# Designing a minibinder against an actinomycete polyketide cyclase family protein

The target is the protein "Polyketide cyclase / dehydrase and lipid transport" from Actinomycetes.

Target sequence: MSELVASVEVAAPVGTTWLALTDWERQREWIPATTVRVASGNGRSVGSRLEAFTGVGGIGVTDTMEIVNWEPPVRCTVRHLGLLVRGTGTFHVQTKGPQRSVFVWAEEFTPPFGPVGKVGWMLARPAFTLALRRSLRAFARFAENYTVG

Starting minibinder: MLPPYPEVTDEAYAEFIELLARASKAAGFDPDDGIYIFDMSTSTYERVYREFRARYEREQREKEEEERRRA

The predicted pose of the binder on its target:
């Protein structure tokens, strides 16, 4: 089991940050090479399924996620149903004042292919961390400029 | 290891995240962009997790002791 926790401060209220986070189809604006769609349900309730495709030129991987906890505007938990990622991802939004919030992304997963996948993750982790940091910086800007209502 | 869901309150989890951020700042991590990234293998994360777990478990024991005194 591998776990990763990341957080980013956002100059926006909790509600705004939550809406930006859960605007799934605009996730491509802050995660490179990734598109997300609601595959089943309404995308805002337990049992809804989301499909994320990461790749270039139509070549890539698909990760199907099922929402297993939905507590707006604070917490959403998804279960990964794909072949390459198994485990849960949790998204928290926490207040730091009326115009400030923190987005927390926590992942618990088992690398695929047993020991081979574990070694592969160890080797890929530094590059993944750099990409994640860039994406979190982009999320903060996306959320800070997110138009509410 | 992170605290199990849903067995901690959102307030307790927010405290854990604040502890991680403080430890990162004390270690000289860049505070200007407000981004903190941890995995389970860093010594800072392990220390903060052990401190958080010890406090959480102590609070649970104190709650159990109060319930026994009431009975």
């Amino acid at each position: 089991m591998s776990e990763l926790v990341a957080s980013v401060e956002v100059a926006a209220p909790v509600g705004t940050t939550w809406l930006a986070l859960t605007d799934w189809e605009r996730q491509r604006e802050w995660i490179p090479a990734t598109t997300v769609r609601v595959a089943s349900g309404n995308g805002r309730s337990v049992g809804s399924r989301l499909e994320a495709f990461t790749g270039v030129g139509g070549i890539g991987v698909t990760d199907t996620m099922e929402i297993v906890n939905w507590e707006p505007p604070v917490r959403c938990t998804v279960r990964h149903l794909g072949l390459l990622v198994r485990g849960t991802g949790t998204f928290h939004v926490q207040t730091k004042g009326p115009q400030r919030s923190v987005f927390v992304w926590a992942e618990e997963f088992t690398p695929p292919f047993g020991p081979v996948g574990k070694v592969g993750w160890m080797l890929a982790r530094p590059a993944f961390t750099l990409a994640l940091r860039r994406s979190l910086r982009a999320f903060a800007r996306f959320a800070e400029n997110y138009t509410v209502g | 290891m992170l605290p199990p869901y849903p067995e901690v309150t959102d307030e307790a989890y927010a405290e854990f995240i604040e502890l991680l951020a403080r430890a990162s700042k004390a270690a000289g991590f860049d505070p200007d962009d407000g981004i903190y990234i941890f995995d389970m293998s860093t010594s800072t994360y392990e220390r903060v997790y052990r401190e958080f777990r010890a406090r959480y478990e102590r609070e649970q024991r104190e709650k159990e002791e109060e319930e026994r005194r009431r009975a």

Every structure and every effect on binding here is computed rather than measured, and reflects how a structure prediction model judges the interface.

## Step 1: E18G

Glu18, in the binder's first helix, forms a salt bridge with target Lys96. What happens when glycine replaces it?

Computed binding stays about level, and the starting sequence remains the working design. Gly18 has no lasting contact with the target. The pose shifts, and binder Tyr13 leaves target His92 for Ser7 and Val102. Either the salt bridge contributes little or the new contacts make up for it.

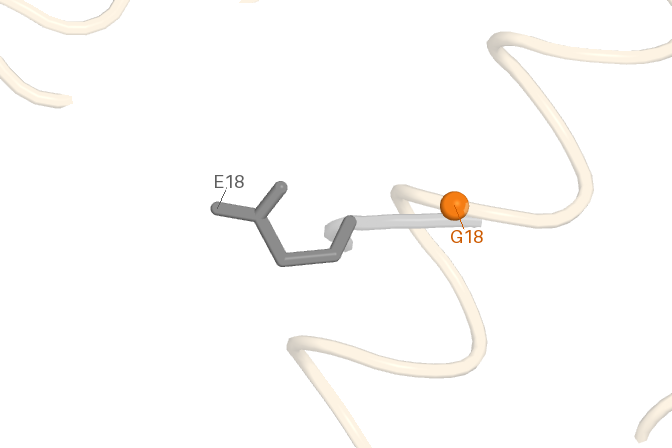
E18G, with the old binder laid onto the new pose, the old side chain gray and the new residue orange; target residues are blue in close-ups, but none is near enough here. Dashes in these pictures mark polar contacts in a single prediction; only those that persist from model to model count as bonds in the text.

## Step 2: Y45R

Tyr45, in the binder's second helix, only grazes target Glu3 and Val5. How does arginine fare in its place?

Predicted affinity falls, so Tyr45 stays. The variant cannot be placed reliably on the target, which leaves no new contacts to read. The tyrosine's faint contacts do not explain the loss, though its ring may help the binder hold its shape.

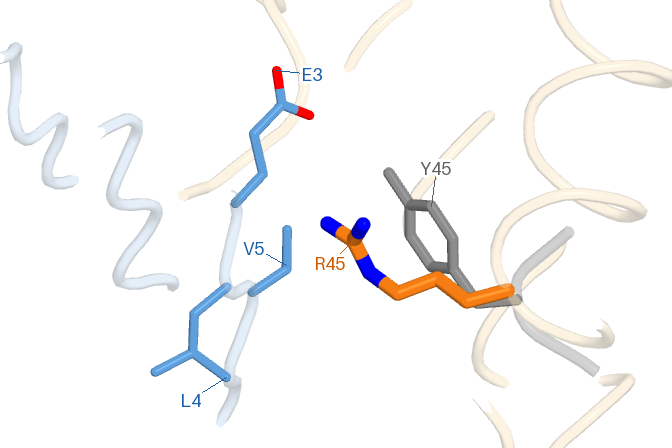
Y45R laid onto the earlier design's pose, near target Glu3, Leu4 and Val5.

## Step 3: L2V

Leu2, in the binder's opening loop, brushes target Glu3. Does shortening it to valine matter?

The prediction is essentially unchanged, and the mutation is not kept. Val2 makes no consistent target contact, and binder Met40 loses its backbone hydrogen bond with target Glu3. Neither contact appears to carry much weight.

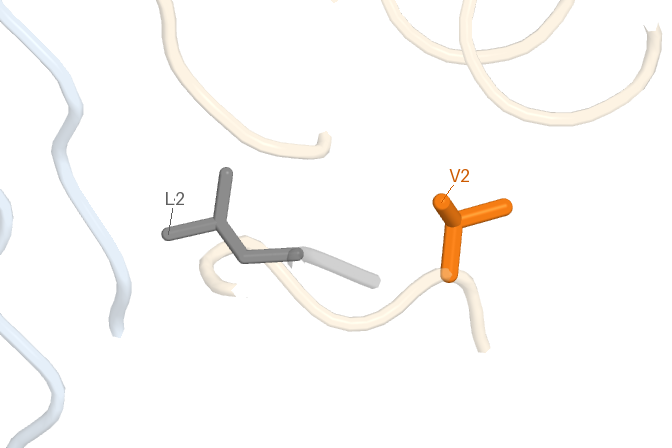
L2V, with the old binder laid onto the new pose and no target residue close enough to draw.

## Step 4: M40S

Binder Met40, just past the second strand, rests against target Glu3 and shares a backbone hydrogen bond with it. What does a small, polar serine do here?

The variant ties with the working design in the prediction, so Met40 remains. In a different pose, Ser40 hydrogen-bonds to target Glu3 and pairs its backbone with that of target Met1. One set of contacts may simply substitute for the other.

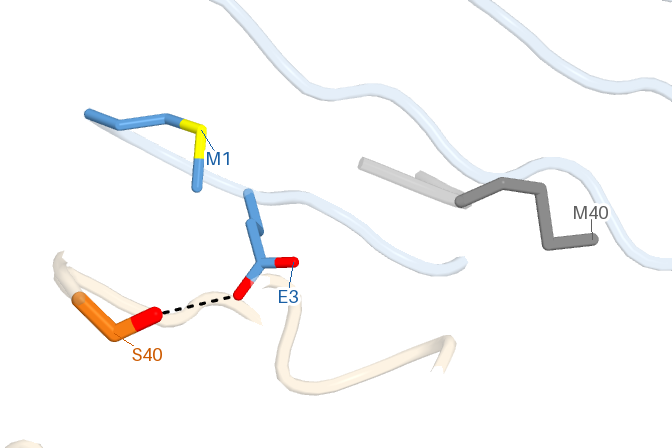
M40S beside target Met1 and Glu3, with the old binder laid onto the new pose.

## Step 5: L2F

Binder Leu2 has only its glancing contact with target Glu3. What changes with the larger ring of phenylalanine?

Computed binding holds steady, and the working design keeps its leucine. Phe2 also just skims target Glu3, which suggests that the added hydrophobic surface finds nowhere to bury itself.

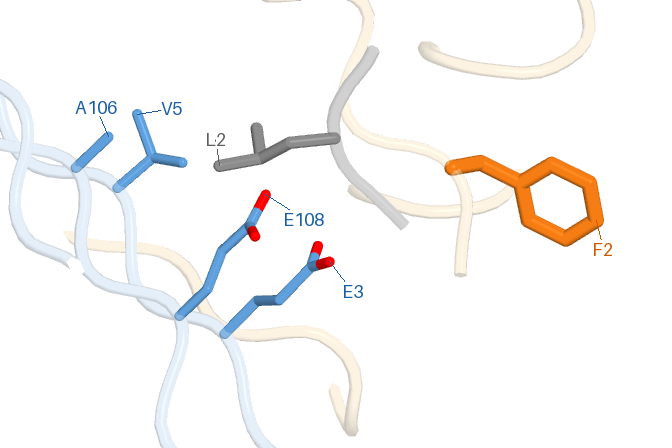
L2F with target Glu3, Val5, Ala106 and Glu108.

## Step 6: F29W

Phe29, in the binder's first strand, has no persistent contact with the target. What follows from enlarging it to tryptophan?

The mutation is disfavored by the calculation and is dropped. No dependable bound arrangement emerges, so contacts cannot explain the result. One possibility is that the bulkier ring disturbs the binder's own packing.

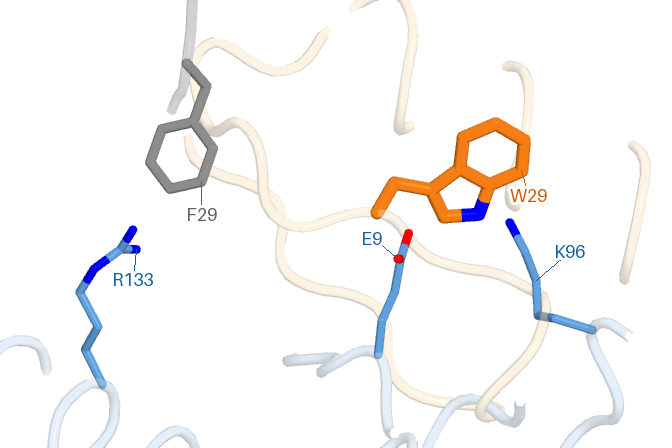
F29W laid onto the earlier design's pose, with target Glu9, Lys96 and Arg133.

## Step 7: I35Y

Ile35, in the binder's second strand, nestles between Val8 on a target strand and Arg133, Leu136 and Arg137 on a target helix. How does this site respond to tyrosine?

Predicted affinity falls sharply, and Ile35 is retained. The model finds no convincing pose for the variant. Valine, leucine and the hydrocarbon stems of two arginines can form a snug, greasy recess, and a long, rigid ring with a hydroxyl tip probably fits it poorly.

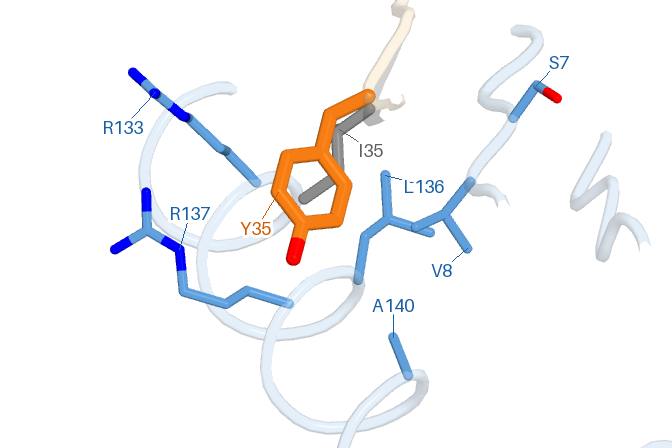
I35Y among target Ser7, Val8, Arg133, Leu136, Arg137 and Ala140.

## Step 8: I35R

Binder Ile35 still lies against target Val8, Arg133, Leu136 and Arg137. What if the replacement is a flexible arginine?

Computed binding goes down, and the isoleucine stays. The pose is again uncertain. Arginine would bring a positive charge into a hydrophobic site flanked by two target arginines, so both poor packing and repulsion are plausible causes.

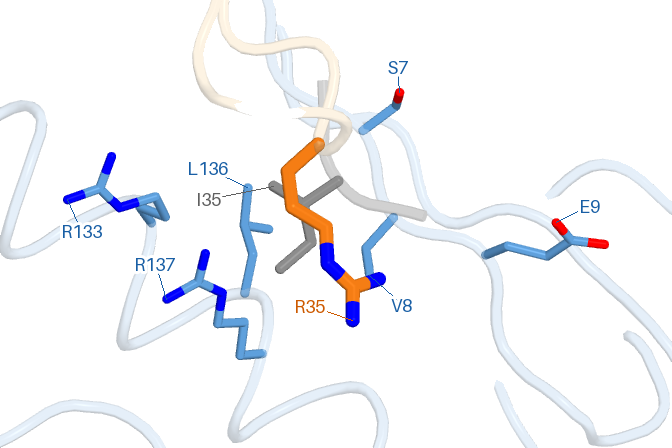
I35R with target Ser7, Val8, Glu9, Arg133, Leu136 and Arg137.

## Step 9: L2Y

Binder Leu2 sits at the edge of contact with target Glu3. Does tyrosine, with both a ring and a hydroxyl, make a difference?

The calculation has no real preference, and the mutation is left out. The pose shifts so that Tyr2 lies against target Val14 and Gly15, while binder Tyr5 loses target Thr90 and His92. With valine, phenylalanine and tyrosine all neutral, position 2 seems to contribute little.

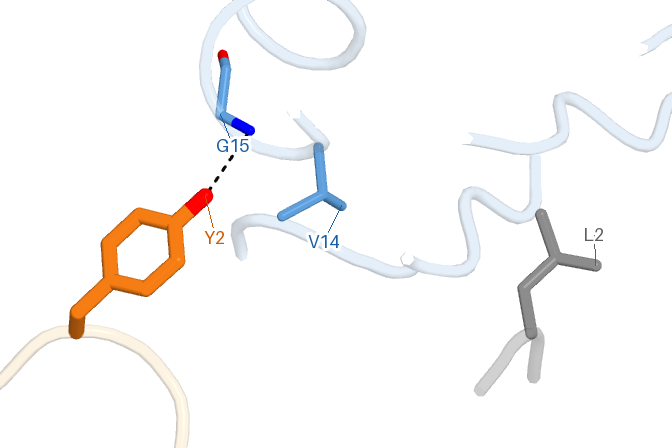
L2Y near target Val14 and Gly15, with the old binder laid onto the new pose.

## Step 10: V8L

The binder's own Val8, in the loop before its first helix, makes no stable contact with the target. What comes of lengthening it to leucine?

Predicted affinity rises, and V8L enters the working design. Leu8 packs against target Gln94 and forms a backbone hydrogen bond with Thr95. As the pose shifts, binder Glu7 meets target Thr95 and Lys96, while binder Asp10 gives up its salt bridge with target Arg75. Leucine reaches farther and branches farther from the backbone, which may let the loop settle along this target strand.

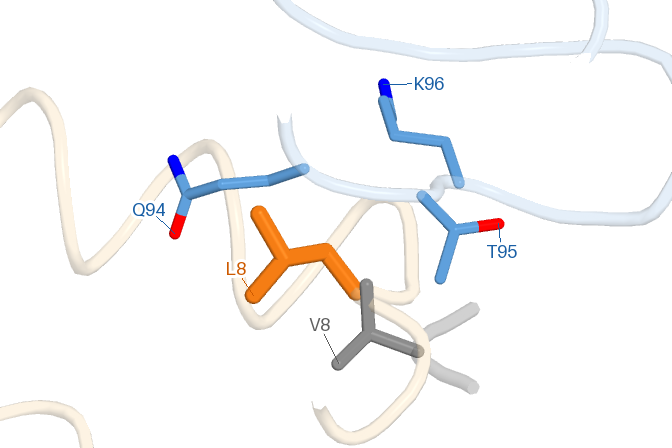
V8L beside target Gln94, Thr95 and Lys96, with the old binder laid onto the new pose.

## Step 11: I35V

In the working design, Ile35 contacts target Val8, Arg133, Leu136 and Arg137, and its backbone hydrogen-bonds to Arg133. What is the effect of valine, one carbon smaller?

It comes out behind in the prediction and is not adopted. Val35 keeps the same partners, but the pose shifts and binder Glu7 loses target Thr95 and Lys96. Valine probably fills the recess less completely. Taken with tyrosine and arginine, this suggests a site closely matched to isoleucine's size and chemistry.

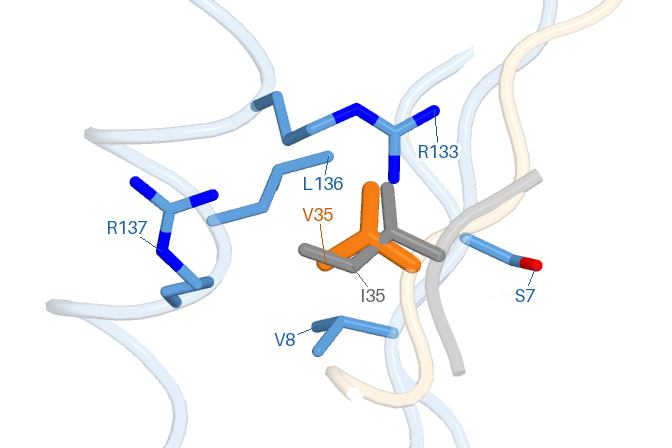
I35V with target Ser7, Val8, Arg133, Leu136 and Arg137.

## Step 12: G28E

Gly28, in the binder's first strand, has no side chain and no regular target partner. What does a glutamate do there?

Computed binding goes up, so G28E joins V8L in the working design. Glu28 forms a salt bridge with target Arg133, and binder Asp30 gains one with target Arg137, although binder Ile35 loses its backbone bond to Arg133. The likely benefit is more negative charge facing the target's arginine-rich helix.

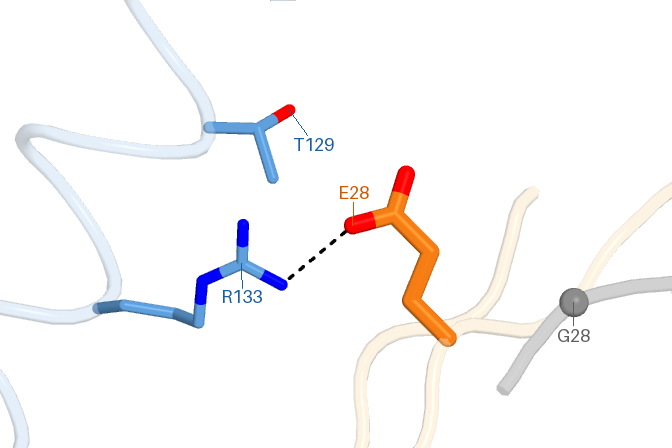
G28E near target Thr129 and Arg133, with the old binder laid onto the new pose.

## Step 13: E7Q

Binder Glu7 now lies along target Thr95, Lys96 and Gly97. What happens when glutamine removes its charge but keeps its shape?

Predicted affinity hardly moves, and the working design is unchanged. Gln7 touches the same residues. Despite the nearby lysine, the negative charge at this position appears to add little.

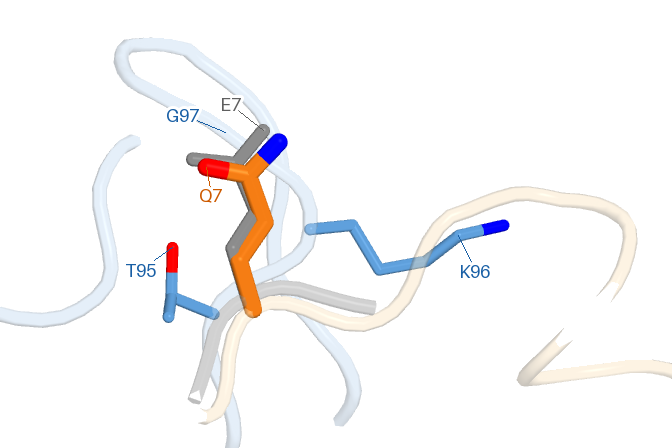
E7Q alongside target Thr95, Lys96 and Gly97.

## Step 14: Y45W

In the current pose, binder Tyr45 sits on target Val5, His92 and Val104 and hydrogen-bonds to His92. How does tryptophan compare?

The calculation disfavors it, and tyrosine stays. Trp45 keeps those packing partners and adds target Gln94, but lacks the hydrogen bond. Binder Phe38 also loses target Val5, and binder Tyr49 loses target His92, though other contacts form. Since arginine is disfavored too, this position may depend on tyrosine's particular ring size and hydroxyl.

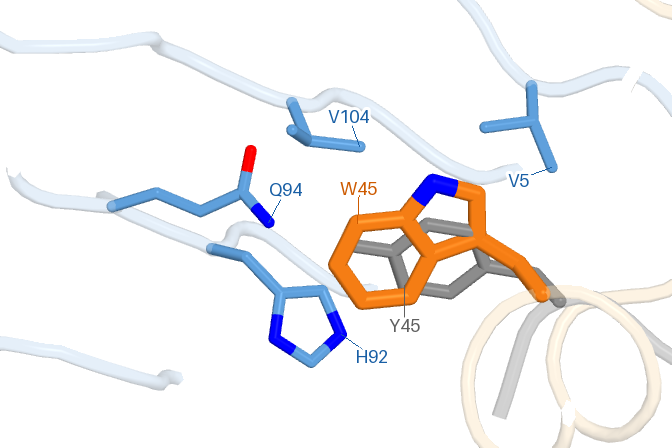
Y45W with target Val5, His92, Gln94 and Val104.

## Step 15: E7P

Binder Glu7 still rests on target Thr95, Lys96 and Gly97. What does proline, which restricts the backbone, do in this loop?

This variant comes out ahead in the prediction, and E7P is carried forward. Pro7 keeps the same partners. Elsewhere, target Arg133 gains a salt bridge with binder Asp33 and a hydrogen bond with the backbone of binder Ile35, while binder Asp30 loses its bridge to target Arg137. Because glutamine makes no difference, the gain plausibly comes from proline holding the loop in a suitable shape.

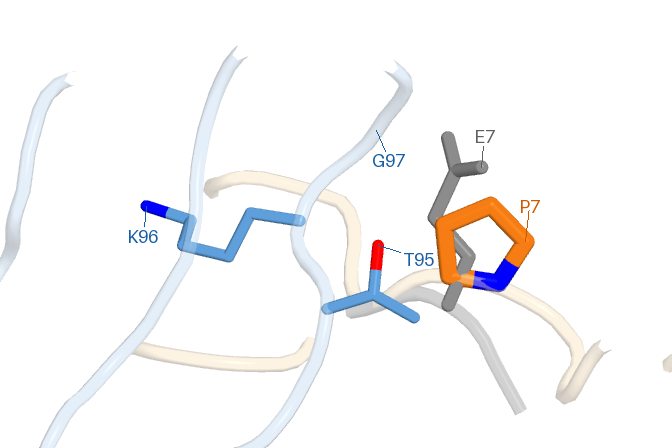
E7P alongside target Thr95, Lys96 and Gly97.

## Step 16: Y13H

Tyr13, in the binder's first helix, hydrogen-bonds to target Ser7 and leans on Glu9, Lys96 and Val102. What results from the smaller ring of histidine?

Computed binding goes down, so Tyr13 is kept. His13 still touches target Lys96 and Val102 and forms a hydrogen bond to Lys96, but it loses Ser7 and Glu9. It is probably too short to span these target strands as tyrosine does.

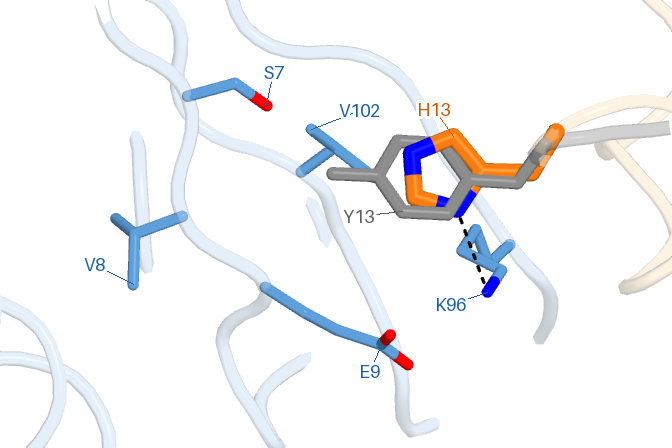
Y13H with target Ser7, Val8, Glu9, Lys96 and Val102.

## The final design

The best design overall carries E7P/V8L/G28E. It comes out far ahead of the start in the prediction, and its interface is modelled with confidence.

Final sequence: MLPPYPPLTDEAYAEFIELLARASKAAEFDPDDGIYIFDMSTSTYERVYREFRARYEREQREKEEEERRRA

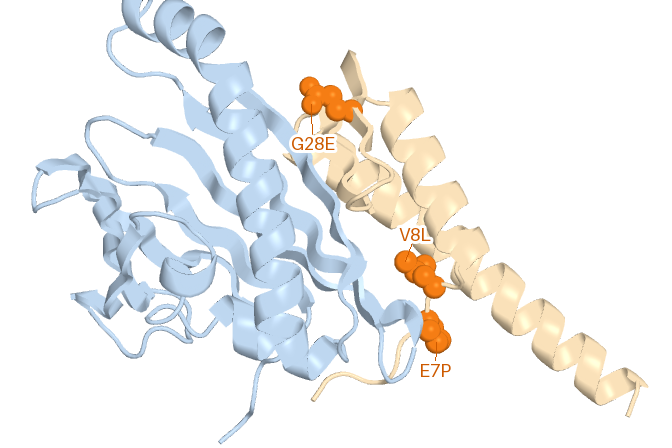
The final complex, with the target pale blue, the binder pale orange and the side chains changed by E7P/V8L/G28E as orange spheres.

## What this target wants from a binder

The predictions favor a binder strand paired with the target's N-terminal strand, through backbone bonds from binder Tyr36 and Phe38 to target Ser7 and Val5. Next to this pairing, binder position 35 does best with isoleucine against target Val8, Arg133, Leu136 and Arg137. Acidic side chains suit the two arginines: binder Glu28 pairs with Arg133, and binder Asp33 with both.

Along target Gln94 to Gly97, the calculation prefers a binder loop with proline at position 7 and leucine at position 8, probably for stiffness and reach. On the target's sheet it favors tyrosines that both pack and hydrogen-bond, with binder Tyr13 reaching target Ser7 and binder Tyr45 reaching target His92.

The predictions argue against valine, arginine and especially tyrosine at binder position 35, as well as histidine at 13 and arginine or tryptophan at 45. Tryptophan at 29 is also disfavored, even though the original residue has no stable target contact. The substitutions tried at binder positions 2, 18 and 40 leave the starting design's computed binding about the same, so they look less promising as sources of improvement.